# Designing a minibinder for an ester cyclase

The target is an ester cyclase from Streptosporangiaceae.

Target sequence: MDGRAEAQHRSMPTMTQRLLRLWERPLDGDAEAAFREVYADPVRVNGALLPVSGLVERARALHTAYEGRVTELVDEIETPGRLVVGFRMRARHTGPLQTPLGTVPPTGREVVIRVTDILTVEDGMITDIWMVADELGLLLQLDAVRAAEGVR

Starting binder sequence: MKVEIDVKFENLPLEFKMYEDSDDLEALTDKVESGVRYLLPNLPGQPFTLTLRRLDDDDDDDDEVEVEVEEQ

The predicted pose of the binder on its target:
Amino acid sequence: MDGRAEAQHRSMPTMTQRLLRLWERPLDGDAEAAFREVYADPVRVNGALLPVSGLVERARALHTAYEGRVTELVDEIETPGRLVVGFRMRARHTGPLQTPLGTVPPTGREVVIRVTDILTVEDGMITDIWMVADELGLLLQLDAVRAAEGVR
Amino acid sequence: MKVEIDVKFENLPLEFKMYEDSDDLEALTDKVESGVRYLLPNLPGQPFTLTLRRLDDDDDDDDEVEVEVEEQ
């Protein structure tokens, strides 16, 4: 048996490692081609189809709103056809952040966002993303949401 | 036109404050209502008041639009 073959298998990047690199690196060159190496086009996100160009725009929004982004893996569970990833994204809020309720102007604050992704993987490609991010916690850290005044 | 967006819930001790550039306050109202339902999908029917205030000129208090939103 060739021990070299076993070492090569262990040295290949996992899907999680590929995703972390893809979302953290600068969006230069052909970002859509890079995302298509990992994601189906379109991919289903929380029940709705999104073209890969939409994922690239989401990545661009992250680079616009935040500096110093670091992803800290909390847990990873892999089964046939499924990958579950829990992580914290730490960053400094230095640019405008788009939200469903409007824009939060840059605050300069450091934030921690907890995220869980449930990914469906078919033939080495992500076809479905069911994700939850702690969006309320983010808005609280940015002082974009507060307790109502006068509550007893 | 820069607009301040304030969302106050009647029955929750939460107030959201956001900003947007918009010349169409009716369209902005629809966008924010949709955003509240997206952000808080487990709280259907929670009434809230949406206040939109223009920030371009501080010499006129009549630049506010208030909308009450309730879903049964």

Everything said here about structures and binding comes from computational prediction, not measurement.

## The binder's loops, strands and helix

Problem: What does D57->G, in a binder loop, do to the starting design?

Solution: Predicted binding is essentially unchanged, so the start remains the parent sequence. With or without this acidic side chain, the binder has no reliable placement on the target.

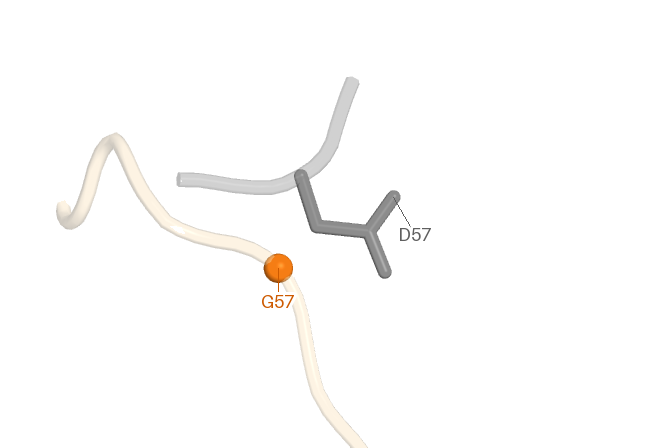
D57->G has no target residue near enough to draw; close-ups show old side chains in gray, new ones in orange and target residues in blue. Each close-up shows one of several predicted models, with close polar atoms joined by dashes; the text goes by what most predictions agree on, which may be fewer bonds.

Problem: Does K17->Y, in binder strand 2, make a difference?

Solution: The edit is computed to be about neutral and is not kept. Trading a positive charge for an aromatic ring leaves the docking uncertain.

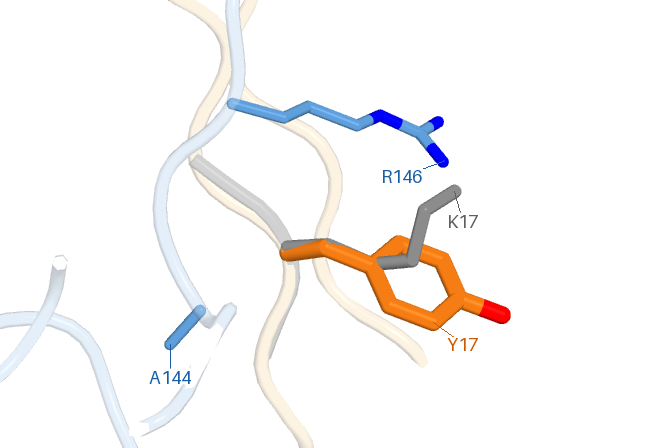
K17->Y is shown with target A144 and R146.

Problem: What if strand 2 is rewritten with E15->A/F16->W/K17->I/M18->I?

Solution: Predicted binding is weaker, and the mutant is dropped. The strand becomes more hydrophobic, but neither version docks convincingly, so no contact explains the loss.

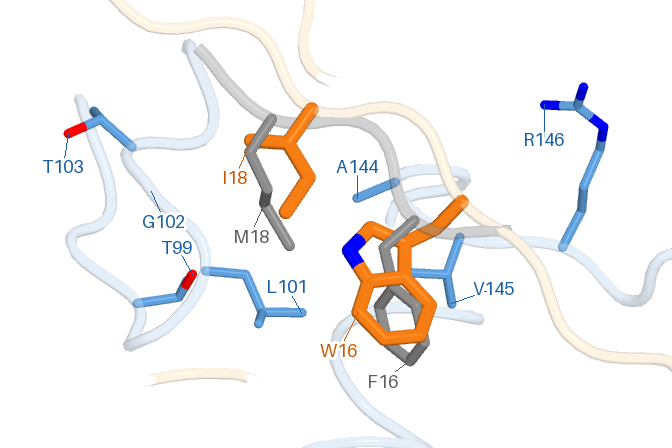
M18->I and F16->W appear with target T99, L101 to T103 and A144 to R146.

Problem: How does E15->K/V36->Q/L39->E fare?

Solution: It is computed to be unfavorable, and the parent sequence stands. A charge reverses in strand 2 and two hydrophobic residues in helix 1 turn polar. With placement still unresolved, the cause is unclear.

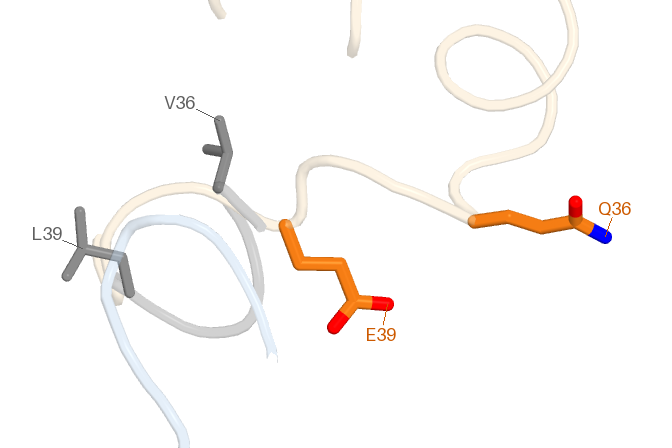
L39->E and V36->Q are shown with the old binder laid onto the new pose and no target residue nearby.

Problem: What follows from V32->A/L52->I, in helix 1 and strand 3?

Solution: Predicted binding is stronger, and this mutant becomes the parent sequence. The binder now takes a definite position, although neither new residue steadily touches the target. The pair may act indirectly, through the binder's own packing.

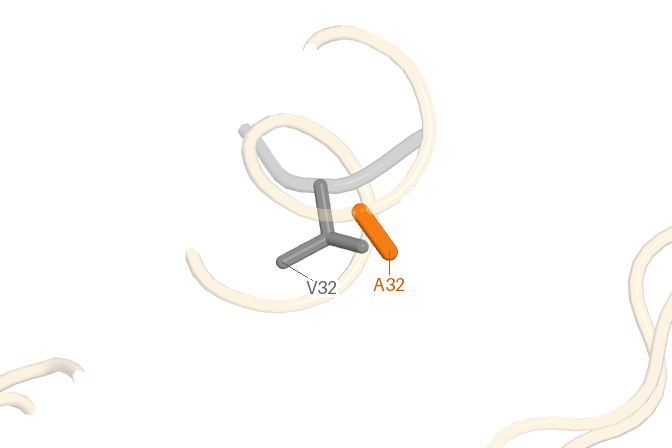
V32->A is shown with the old binder laid onto the new pose and no target residue in range.

## Around target P100 and L101

Problem: What happens with F16->Y/M18->G/Y38->I?

Solution: This mutant is set aside, as predicted binding is weaker. In the parent sequence, all three side chains rest against target L101. Binder F16 also meets target V145, while binder Y38 touches target P100 and hydrogen-bonds to target E135. The mutant loses its defined placement, plausibly because it covers this hydrophobic patch less well, though no single edit can be blamed.

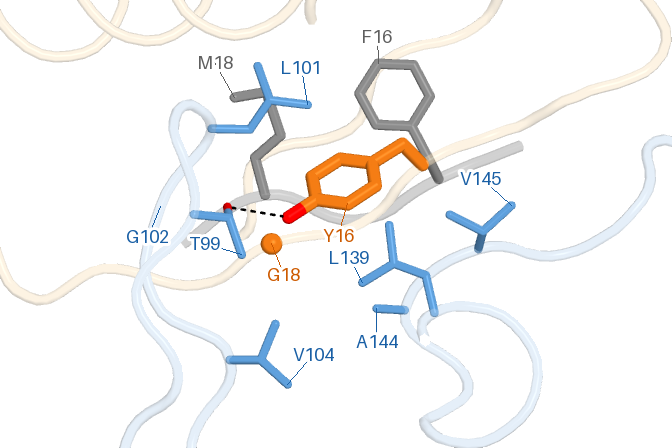
F16->Y and M18->G appear with target residues including L101, V104, L139 and V145.

Problem: How does the helix edit L39->F compare?

Solution: It is computed to be favorable and is carried forward. Leucine touches target L101 and V145, whereas phenylalanine, in a shifted pose, reaches target T99, P100, L101, E135 and L139. The broad ring seems to suit the space between the target's loop and helix.

Binder F16 also gains target L136, and binder M18 gains target G102 and V104. In exchange, binder K17 loses a salt bridge to target D143, and binder Y19 gives up a backbone hydrogen bond to target L101 and its packing against T103.

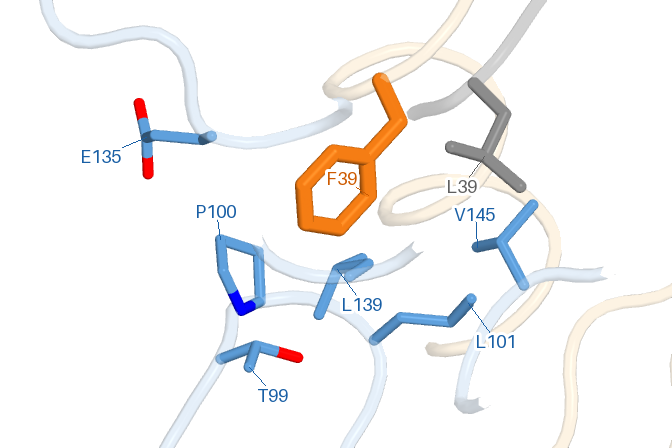
L39->F is shown with target T99, P100, L101, E135, L139 and V145.

Problem: And F39->S at the same position?

Solution: Predicted binding is far weaker, so F39 stays. The ring's contacts with the target's loop and helix give way to an uncertain docking. Serine is probably too small and polar to fill that space.

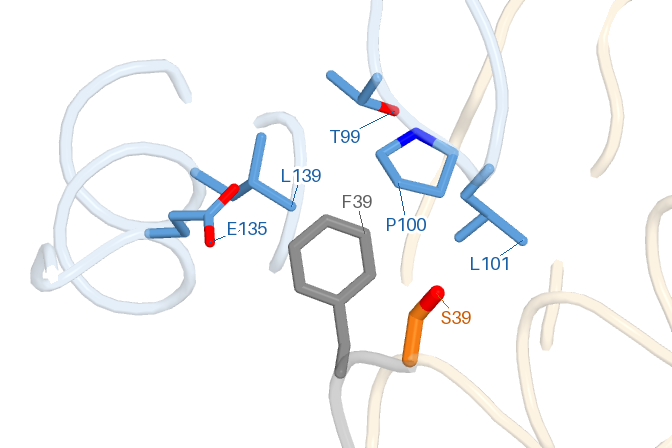
F39->S is laid onto the earlier pose beside target T99, P100, L101, E135 and L139.

Problem: What does F16->L/Y19->L/F39->K do?

Solution: The combination is computed to be highly unfavorable and is discarded. Binder F16 and F39 share target L101 and L139 in the parent sequence, and binder Y19 lies against target P105. The mutant has no dependable pose. Lysine's charge in a hydrophobic site is a likely cost, but three rings disappear together.

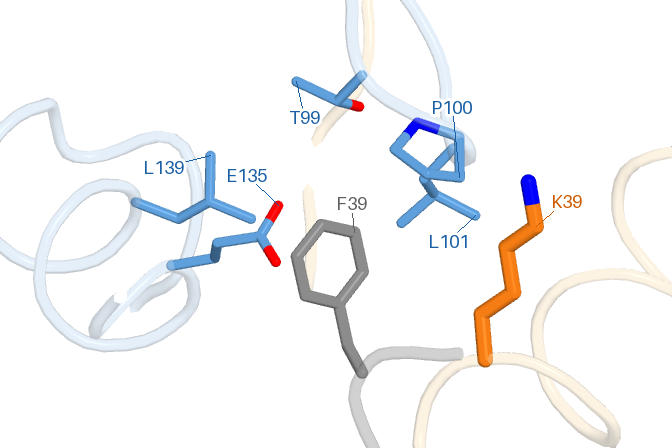
F39->K is laid onto the earlier pose beside target T99, P100, L101, E135 and L139.

## The target's strands and the surrounding surface

Problem: Where does Y19->Q/G35->I lead?

Solution: It leads to much weaker predicted binding, and neither edit is kept. Binder Y19 pairs its backbone with target T103, and binder G35, in the helix, only grazes target P100 and L101. The mutant cannot be placed reliably. Isoleucine may crowd that target loop, although its effect is not isolated.

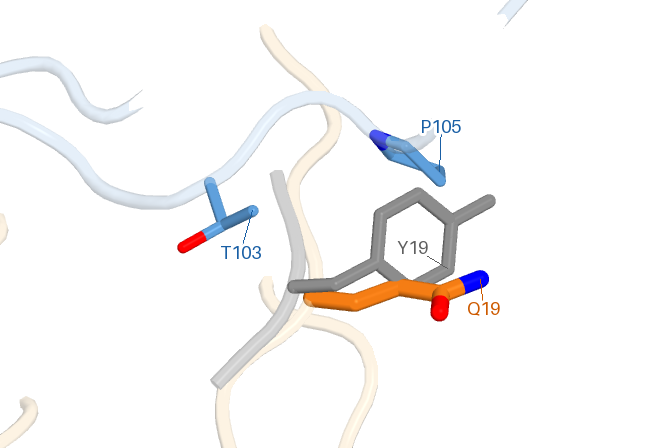
Y19->Q is laid onto the earlier pose beside target T103 and P105.

Problem: What about Y19->E alone?

Solution: Predicted binding is stronger, and E19 joins the parent sequence. Like tyrosine, glutamate makes the backbone hydrogen bond to target T103 and leans on target P105. A ring is evidently unnecessary here, but the unchanged contacts do not explain the gain.

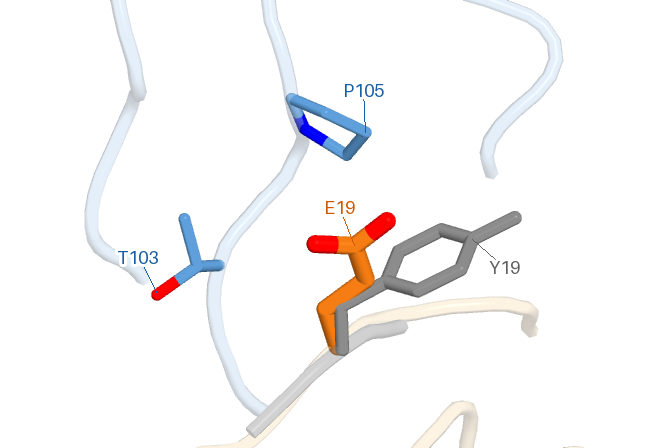
Y19->E is shown with target T103 and P105.

Problem: How does the binder respond to P13->V/E20->Q/E71->A?

Solution: The set is computed to be favorable and is retained. Binder V13 keeps the backbone hydrogen bond to target A148, and valine generally suits a strand better than proline. Binder position 20 trades contact with target G102 for a hydrogen bond to the backbone of target L101, while binder A71, in a loop, makes no lasting contact. Binder I5, L14 and E15 newly touch target L101, A147 and R146, respectively. The strand may be seated better, but the credit cannot be divided.

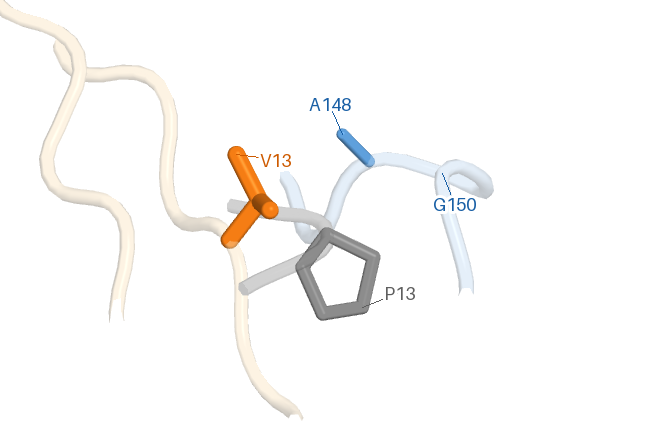
P13->V is shown with target A148 and G150.

Problem: What comes of the loop edits S22->T/N42->G/D63->N/E70->P?

Solution: Stronger predicted binding makes this the parent sequence. None of these positions consistently meets the target before or after, so the contacts offer no explanation.

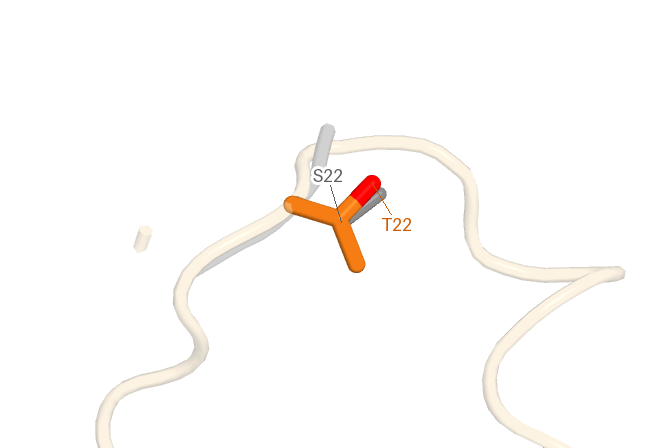
S22->T is shown with no target residue close enough to draw.

## Across the binder's contact face

Problem: What is the effect of F16->V/F39->A/L40->F?

Solution: Predicted binding is far weaker, and the mutant is rejected. Binder V16 keeps target L101 and V145 but no longer reaches L136 or L139. Binder A39 loses steady contact, and binder F40, like the leucine before it, merely brushes target L136. Binder Y38 also lets go of target E135, and binder I5 of target L101. A ring at position 40 apparently cannot replace those removed.

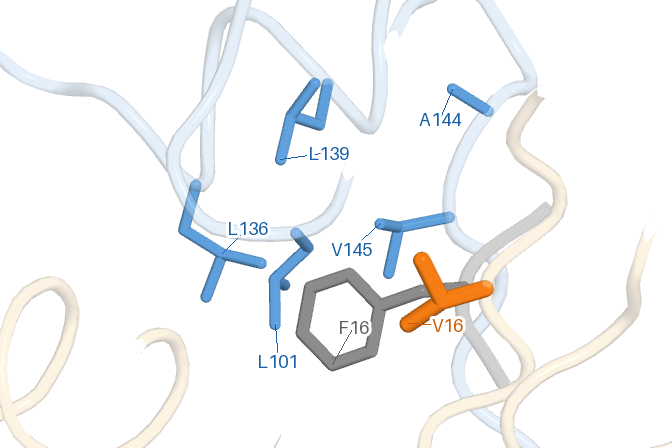
F16->V is shown with target L101, L136, L139, A144 and V145.

Problem: Does the charge reversal E15->R matter?

Solution: Predicted binding stays about level, and E15 remains. Arginine loses the salt bridge and packing with target R146 but preserves the backbone hydrogen bond. This suggests that strand pairing matters more here than charge.

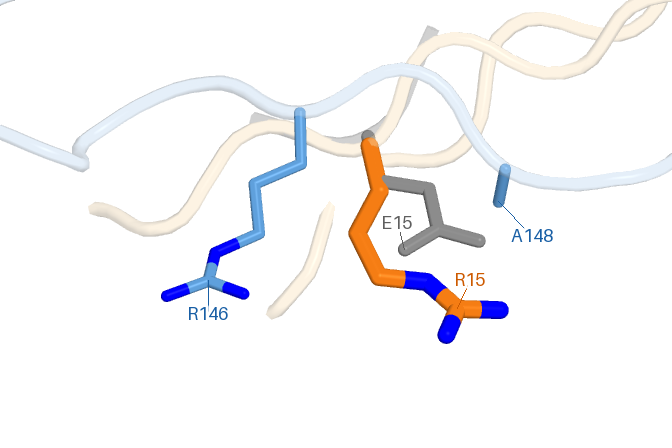
E15->R is shown with target R146 and A148.

Problem: How does F9->Y/R37->Y/P44->E turn out?

Solution: It is computed to be favorable, and all three edits are adopted. They lie in strand 1, helix 1 and a loop, without stable target contact in either version. Binder L14 gains target V145, so the benefit may be indirect.

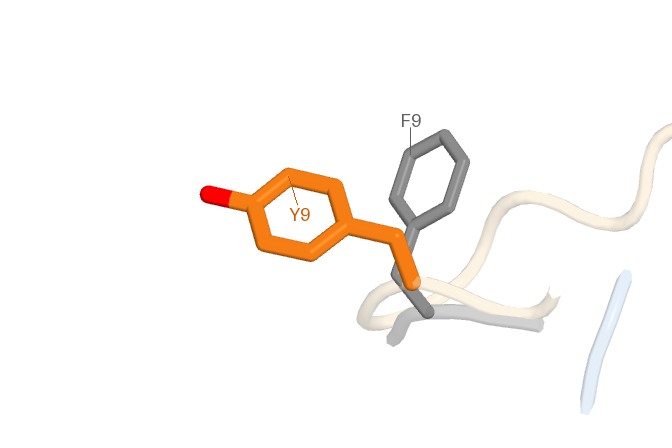
F9->Y is shown with no target residue within drawing range.

Problem: What does M18->P do in strand 2?

Solution: Predicted binding is weaker, so M18 is kept. Methionine touches target L101, G102, V104 and L139; proline exchanges L101 and L139 for T103 and A144. Binder I5 and L14 lose target L101 and V145, respectively, while binder K17 settles against target A144 and near the like charge of target R146. Proline probably lacks the reach and may distort the strand.

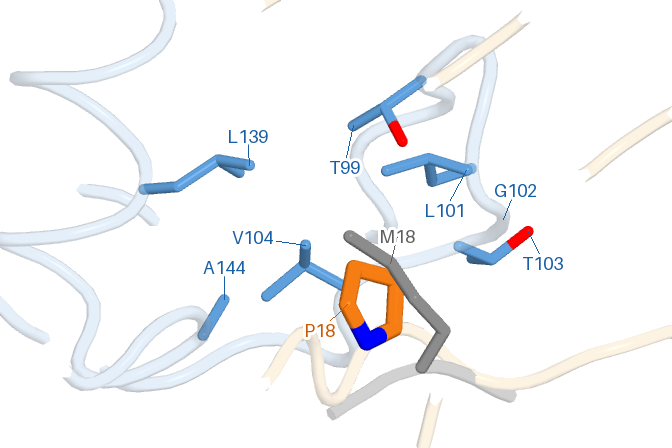
M18->P is shown with target T99, L101 to V104, L139 and A144.

## The whole interface

The best design is the parent sequence reached with F9->Y/R37->Y/P44->E, and its predicted binding is far stronger than that of the start.

Final binder sequence: MKVEIDVKYENLVLEFKMEQDTDDLEALTDKAESGVYYFLPGLEGQPFTLTIRRLDDDDDDDNEVEVEVPAQ

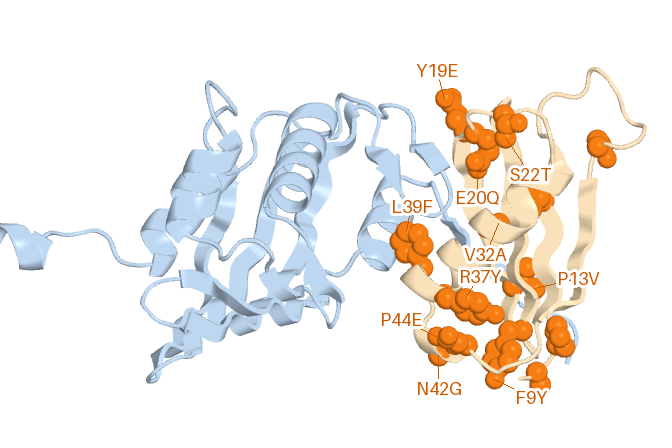
The final complex shows the target in pale blue, the binder in pale orange and side chains that differ from the start as orange spheres.

The predictions favor large hydrophobic side chains around target L101 and L139. Phenylalanine at binder position 39 has the clearest support, followed by the long, flexible M18. Binder F16 adds to this cluster, and binder Y38 supplies a hydrogen bond to target E135, though both are edited only in combinations.

They also favor an extended binder backbone, with N11, V13, E15, K17 and E19 hydrogen-bonding to target G150, A148, R146, A144 and T103, respectively. Side chains here seem freer: position 15 tolerates either charge, and position 19 prefers glutamate to tyrosine.

The predictions argue against small or polar residues at binder position 39, proline at 18 and, less certainly, smaller residues at 16 or added bulk at 35.